The target is a bacterial minor tail protein.

Target sequence: MSNIKIKDPQALKDYVIEWEDWLDGDTIATSTWTAPAGITVENESSTQTTATIWLSGGTLGAEYALVNHIITAAGREQDQTLTIRIRSR

Starting minibinder sequence: SEREARRRMAEGLERIIEIVREAGLEEDVEKLERRMEEILGAPASEMMAALRNFAIDLREALNQMSQAGKKAVLEAFREFTRGRREVIRLQSQ

Here is the predicted structure of the unmutated complex.
């Protein structure tokens, strides 16, 4: 899993998925995120090749799988999962 | 038919633009309407450039929208891509 990240429960922090290698010259047209209960999505955005999510909260010791779904200009679709492990730092 | 597939393409783009308009993004609507005309009138050799330009402007609009609005646009964009894939399939026969 290439998208495993650590988050302090009190942090408000951004995380980025790099889609460039998968896109192979294509570009992101739409990007959406699906988040499980227990973690707060404060904002999300994308560029031609990246998808960004801003997260707050989460329970110490828990793990949250956030799924980013894209559709490209060429009409391809794909999911990637960002796994957030809540740890104290 | 190719005519039906092209209608599906246009319907998807029109729905996208209407969703963006409902979000109050008037300047983005203007840009997207120009991009829609480029897509619908593009020859095969220029289609990818037209789609790339539409995607750039669409993403700028989406970055200003709620999650619900983004999801609605995703569904409309799927309609467009279904239509486009069918046009490509029919033209390759």
């Amino acid at each position: 899993m290439s998208n495993i990240k650590i988050k302090d429960p009190q942090a408000l922090k951004d995380y980025v998925i790099e889609w460039e290698d998968w896109l192979d010259g294509d570009t992101i047209a739409t990007s959406t995120w699906t988040a499980p209960a227990g973690i707060t999505v404060e904002n999300e955005s994308s560029t031609q090749t990246t998808a960004t999510i801003w997260l707050s909260g989460g329970t110490l010791g828990a793990e949250y799988a956030l799924v980013n779904h894209i559709i490209t200009a060429a009409g391809r679709e794909q999911d990637q999962t960002l796994t957030i492990r809540i740890r104290s730092r | 038919s190719e005519r039906e597939a092209r209608r599906r393409m246009a319907e998807g783009l029109e729905r996208i633009i209407e969703i963006v308009r409902e979000a109050g993004l008037e300047e983005d609507v203007e840009k997207l309407e120009r991009r829609m005309e480029e897509i619908l009138g593009a020859p095969a050799s220029e289609m990818m450039a037209a789609l790339r330009n539409f995607a750039i402007d669409l993403r700028e609009a989406l970055n200003q929208m709620s999650q619900a609005g983004k999801k609605a646009v995703l569904e409309a964009f799927r309609e467009f891509t279904r239509g486009r894939r069918e046009v490509i399939r029919l033209q390759s026969q």

All structures and binding effects here were computed rather than measured, so they may be mistaken.

The first step, Q67S in the binder's fourth helix, was computed to be strongly favorable. Gln67 had hydrogen bonded to the target's Glu44 and to the backbone of its Trp33, and serine kept only the bond to Glu44. Elsewhere, binder Lys71 settled against target Thr32 and binder Arg59 against target Ala29, while binder Ile56 eased away from target Gln48. The shorter side chain may have let the helix sit better while still offering a hydroxyl to the glutamate. This variant became the parent sequence.

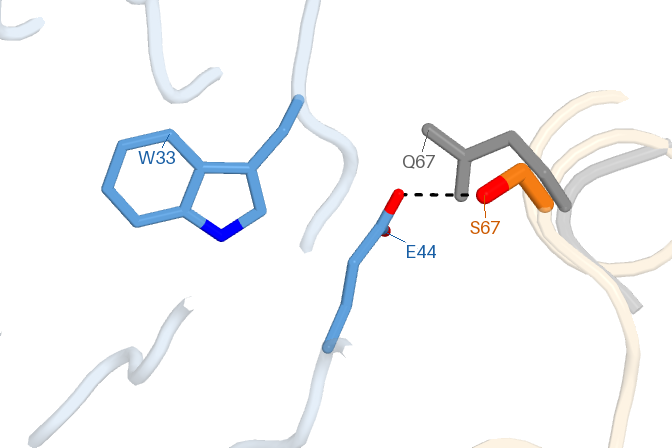
Q67S beside target Trp33 and Glu44, with the old side chain in gray, the new one in orange and the target residues in blue. In every panel, a dashed line is a polar contact in that particular model; the description keeps to bonds found in a majority of the models.

Step two paired R59H with N63L in the third helix, and computed binding went down sharply. Arg59 had lain across the target's Ile28, Ala29 and Ser46 through Gln48, hydrogen bonding to the backbones of Ile28 and Thr47. Asn63 had rested on target Ser45 and bonded to the backbone of Ser46. The variant could not be placed reliably on the target. Histidine lacks arginine's reach and a leucine side chain cannot hydrogen bond, so either mutation could have been responsible. Neither was kept.

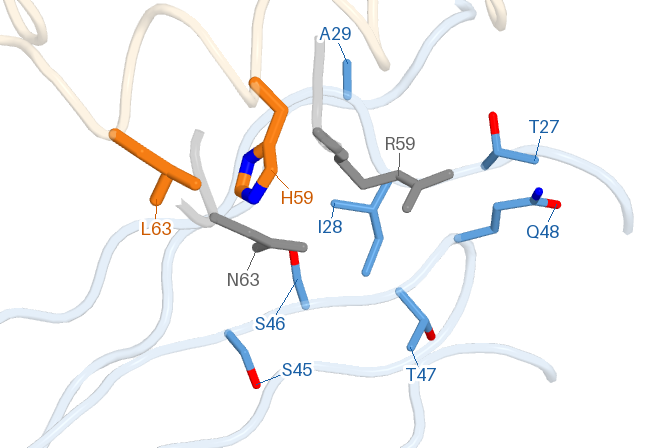
R59H and N63L with target Thr27 to Ala29 and Ser45 to Gln48.

Next came R78S in the fourth helix, which was computed to be highly unfavorable. In the parent sequence, Arg78 made a hydrogen bond to target His69 and a salt bridge with target Glu77. Serine is uncharged and probably too short to reach either partner, which could explain why no dependable complex emerged. Arg78 stayed.

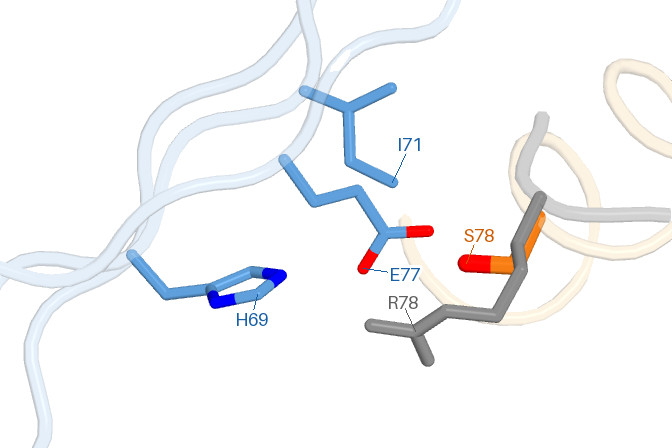
R78S near target His69, Ile71 and Glu77.

With I56L and R85I together, computed binding fell a long way. Ile56, in the third helix, had only grazed target Gln48, and Arg85, in the fourth, had only grazed target Gly75. Such light contacts did not explain the loss, and the variant's position on the target was too uncertain to help. Both mutations were dropped.

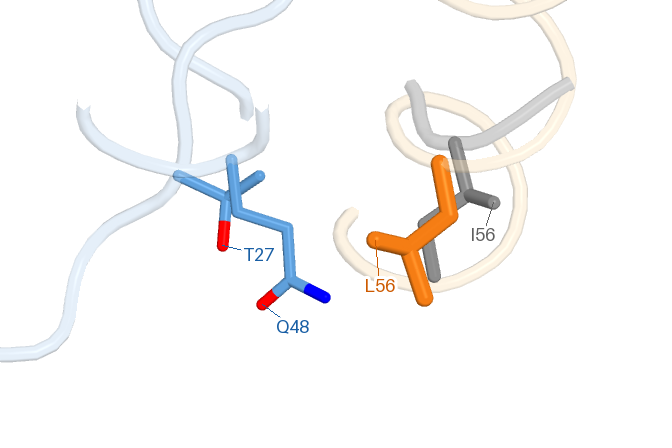
I56L with target Thr27 and Gln48.

Step five tried N63H alone, and it too was computed to be very unfavorable. Asparagine's compact amide had fitted against target Ser45 while bonding to the backbone of target Ser46. Histidine can also hydrogen bond, but its larger ring may not have met that backbone at a suitable distance and angle. There was no trustworthy bound structure to check this against, and Asn63 was retained.

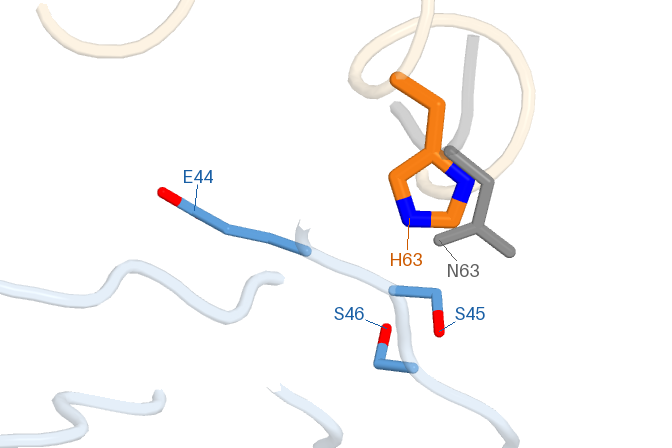
N63H alongside target Glu44, Ser45 and Ser46.

R59D sent computed binding steeply down. The long arginine had donated hydrogen bonds to the target backbone at Ile28 and Thr47, whereas the aspartate variant had no well-defined binding mode. A short, negatively charged side chain cannot donate to backbone carbonyls and would presumably cover much less of this patch. The parent sequence was unchanged.

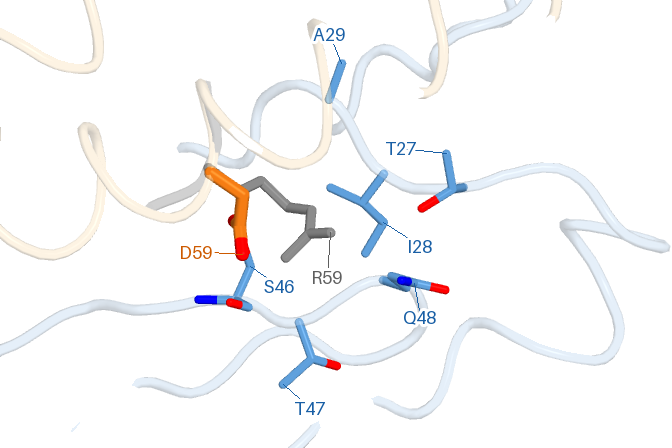
R59D laid onto the parent sequence's pose, with target Thr27 to Ala29 and Ser46 to Gln48.

The seventh step combined R52D and L58F in the third helix and was computed to be strongly unfavorable. Arg52 had leaned on target Thr27, and Leu58 had just brushed target Ala29 and Thr30. The new contacts could not be assigned with confidence. Aspartate may have given up the packing on Thr27, or the phenyl ring may have crowded its neighbors, but the two effects could not be separated. The pair was discarded.

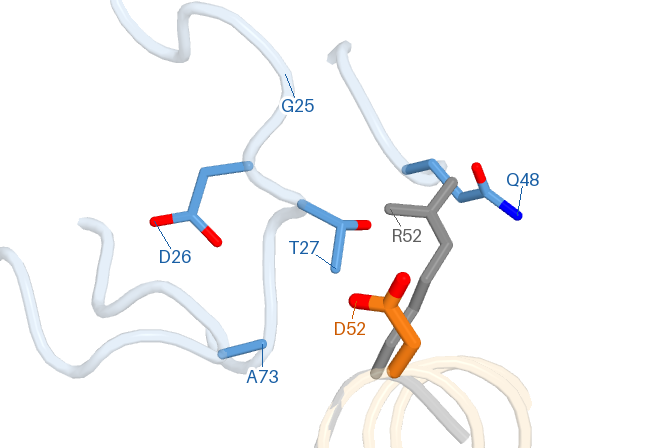
R52D superimposed on the parent sequence's pose, near target Gly25 to Thr27, Gln48 and Ala73.

Position 67 changed again with S67V, and computed binding went far down. Serine's hydrogen bond to target Glu44 disappeared, and valine made only glancing contact there. Binder Lys70 traded its packing against Glu44 for a salt bridge with it, which evidently did not make up the difference. Being fairly small therefore seemed insufficient at this position, where the carboxylate probably needed a polar partner. Ser67 remained.

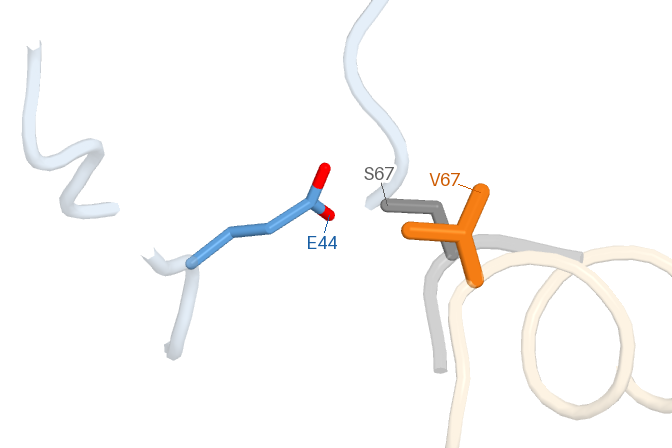
S67V next to target Glu44.

R84W, toward the end of the fourth helix, was computed to be unfavorable by a wide margin. Arg84 had only skimmed target Ala74 in the parent sequence, so lost contacts offered little explanation. The bulky indole may have been hard to accommodate beside that loop, although the variant gave no reliable structure to show it. The mutation was not carried forward.

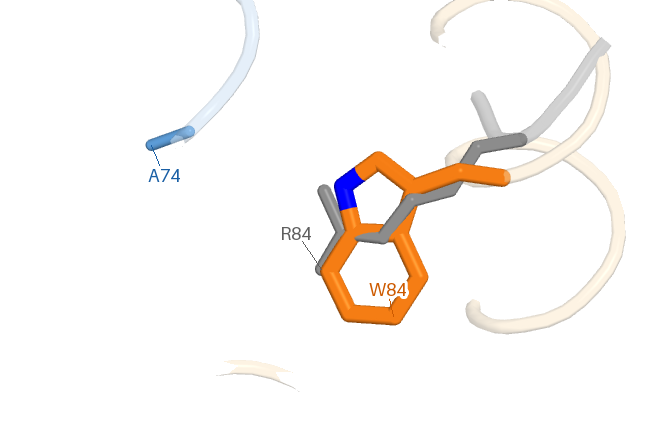
R84W beside target Ala74.

In step ten, R59F brought another large drop in computed binding. Phenylalanine offers plenty of surface for packing, but its rigid ring cannot reproduce arginine's hydrogen bonds to the target backbone at Ile28 and Thr47. The variant found no convincing placement. Taken with R59D, this suggested that the site needed a hydrogen bond donor with some reach, and that bulk alone would not do. Arg59 was kept.

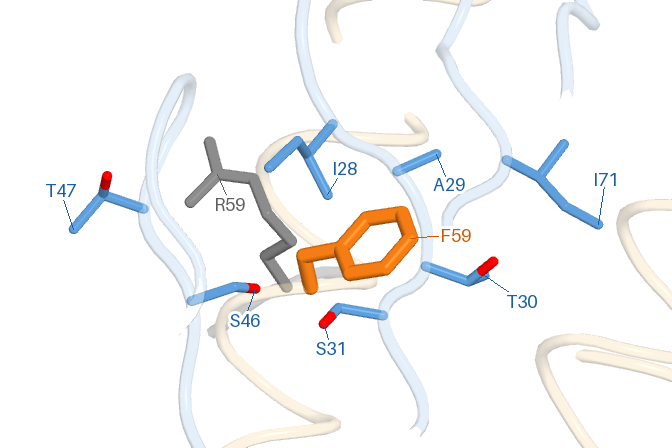
R59F overlaid on the parent sequence's pose, with target Ile28 to Ser31, Ser46, Thr47 and Ile71.

The mutation F77L, in the fourth helix, was computed to be markedly unfavorable. Phe77 had spread over Ala29, Thr30 and Ile71 on the target's strands. Leucine is hydrophobic too, but it is smaller and lacks a flat face, so it probably could not span the same patch. Its own contacts were left uncertain, and the parent sequence held on to Phe77.

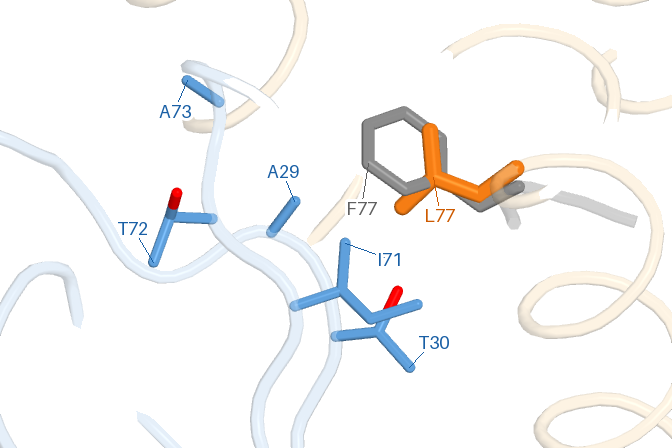
F77L with target Ala29, Thr30 and Ile71 to Ala73.

When A55I and S67Y were made together, computed binding went down heavily. Ala55, in the third helix, had its methyl group against target Ala29, and Ser67 had its hydrogen bond to target Glu44. Both replacements added considerable volume, and either might have held the helices off the surface. No credible bound arrangement was obtained, and both were set aside.

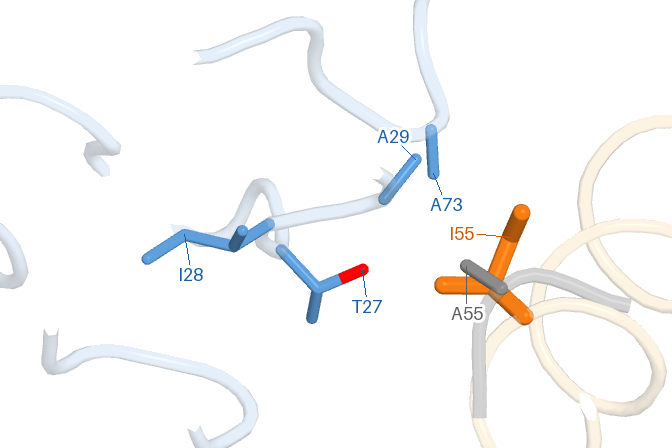
A55I near target Thr27, Ile28, Ala29 and Ala73.

Step thirteen, R59Q with K70R, left computed binding essentially level. Gln59 kept the packing and backbone hydrogen bond at target Ile28 and bonded to target Ser46, but gave up the rest of arginine's footprint. Arg70 lay against target Glu44, as Lys70 had, and added a salt bridge. Meanwhile binder Ser67 lost its bond to Glu44, and binder Ile56 came to rest on target Gln48. Glutamine, a flexible donor, may have done much of arginine's job, or a gain at position 70 may have hidden a loss at 59. The parent sequence stayed as it was.

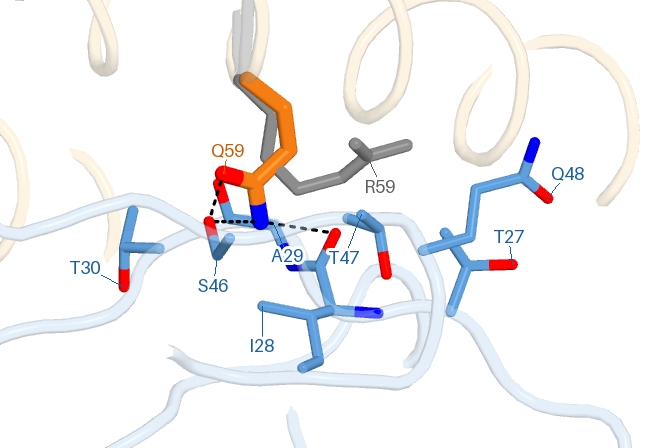
R59Q among target Thr27 to Thr30 and Ser46 to Gln48.

L74A followed in the fourth helix, and computed binding went up substantially. Leu74 had touched target Thr30, Thr32 and Ile71, while alanine reached only Thr30, so the contacts alone did not account for the gain. One possibility is that leucine was a little too large for the space between helix and sheet, and that trimming it relieved crowding. L74A joined Q67S in the parent sequence.

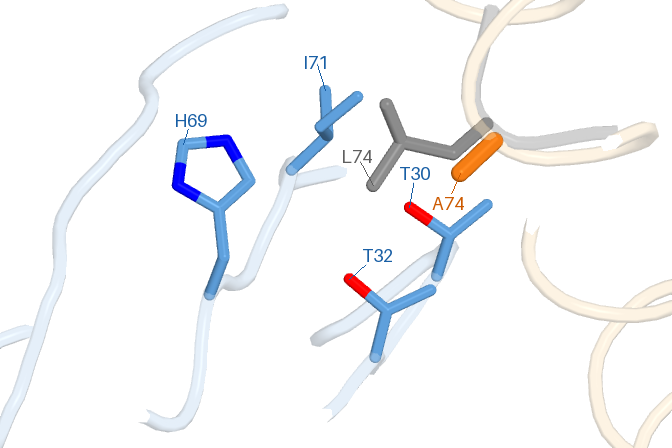
L74A with target Thr30, Thr32, His69 and Ile71.

The combination of M48L and L51T, early in the third helix, was computed to be favorable. Met48 had contacted target Ala74, and Leu48 covered both Ala73 and Ala74. Thr51 sat against target Ala73, as Leu51 had. Binder Arg84 gained a hydrogen bond to the backbone of Ala73, while binder Arg52 lost one to the backbone of target Gly25. Binder Arg59 also let go of target Ala29 and the Thr47 backbone. A closer fit around the alanine loop may have outweighed those losses, though neither mutation could be credited alone. Both entered the parent sequence.

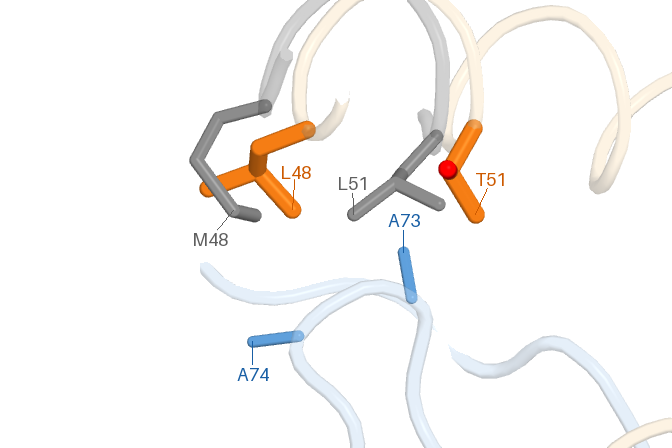
M48L and L51T beside target Ala73 and Ala74.

Step sixteen put K70Y together with F77L, and computed binding went down a great deal. Lys70 had rested on target Glu44, but tyrosine lay on target Thr32 instead. Leu77 held target Ile71 and lost phenylalanine's contacts with Ala29 and Thr30. Binder Leu48 and Leu62 also came away from target Ala73 and Thr30, respectively. Binder Arg59 swapped a hydrogen bond to target Thr27 for one to the Thr47 backbone, and binder Ile56 picked up target Gln48. Since F77L had been very unfavorable by itself, it could have explained the drop, leaving the effect of K70Y unknown. Neither was adopted.

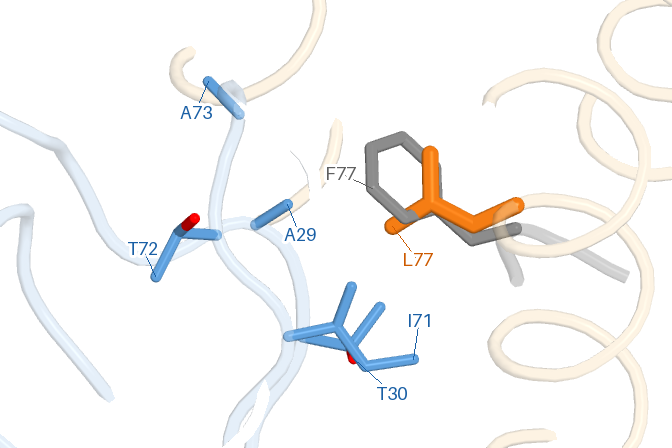
F77L, from the pair with K70Y, near target Ala29, Thr30 and Ile71 to Ala73.

The best design overall carried M48L, L51T, Q67S and L74A, and its computed binding was far above that of the starting sequence.

Final sequence: SEREARRRMAEGLERIIEIVREAGLEEDVEKLERRMEEILGAPASEMLAATRNFAIDLREALNQMSSAGKKAVAEAFREFTRGRREVIRLQSQ

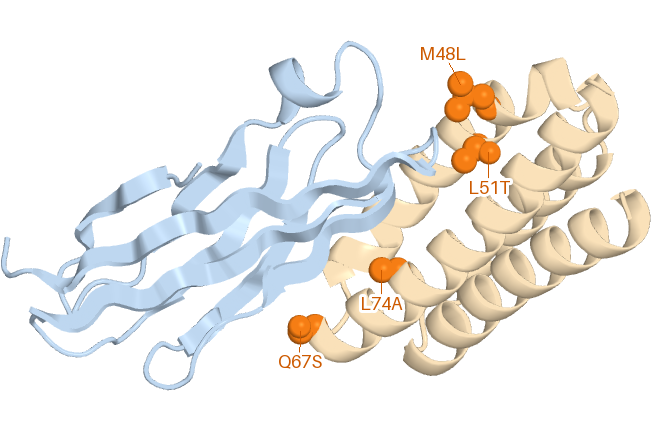
The whole final complex, with the target in pale blue, the binder in pale orange and the side chains that differ from the start as orange spheres.

For this target, the predictions favored two helices lying across the strands and neighboring loops, with polar side chains that could reach exposed backbone and acidic residues. Binder position 59 suited a long, flexible donor for the backbone of target Ile28, namely arginine, or glutamine when accompanied by K70R. Binder Asn63 suited the backbone of target Ser46, Ser67 suited target Glu44, and Arg78 suited target His69 and Glu77. Binder Arg84 bonded to the backbone of the target's Ala73 and Ala74 loop, where the binder's Leu48 and Thr51 were favored as a pair. Over the strands, the preference was for aromatic Phe77 spanning target Ala29, Thr30 and Ile71, with a small alanine at binder position 74 and, less certainly, at 55.

The predictions argued against aspartate or phenylalanine at binder position 59, histidine at 63, valine at 67, leucine at 77, serine at 78 and tryptophan at 84. They also argued against assuming that more contact means a better fit, since the largest computed gains came from shortening the side chains at 67 and 74.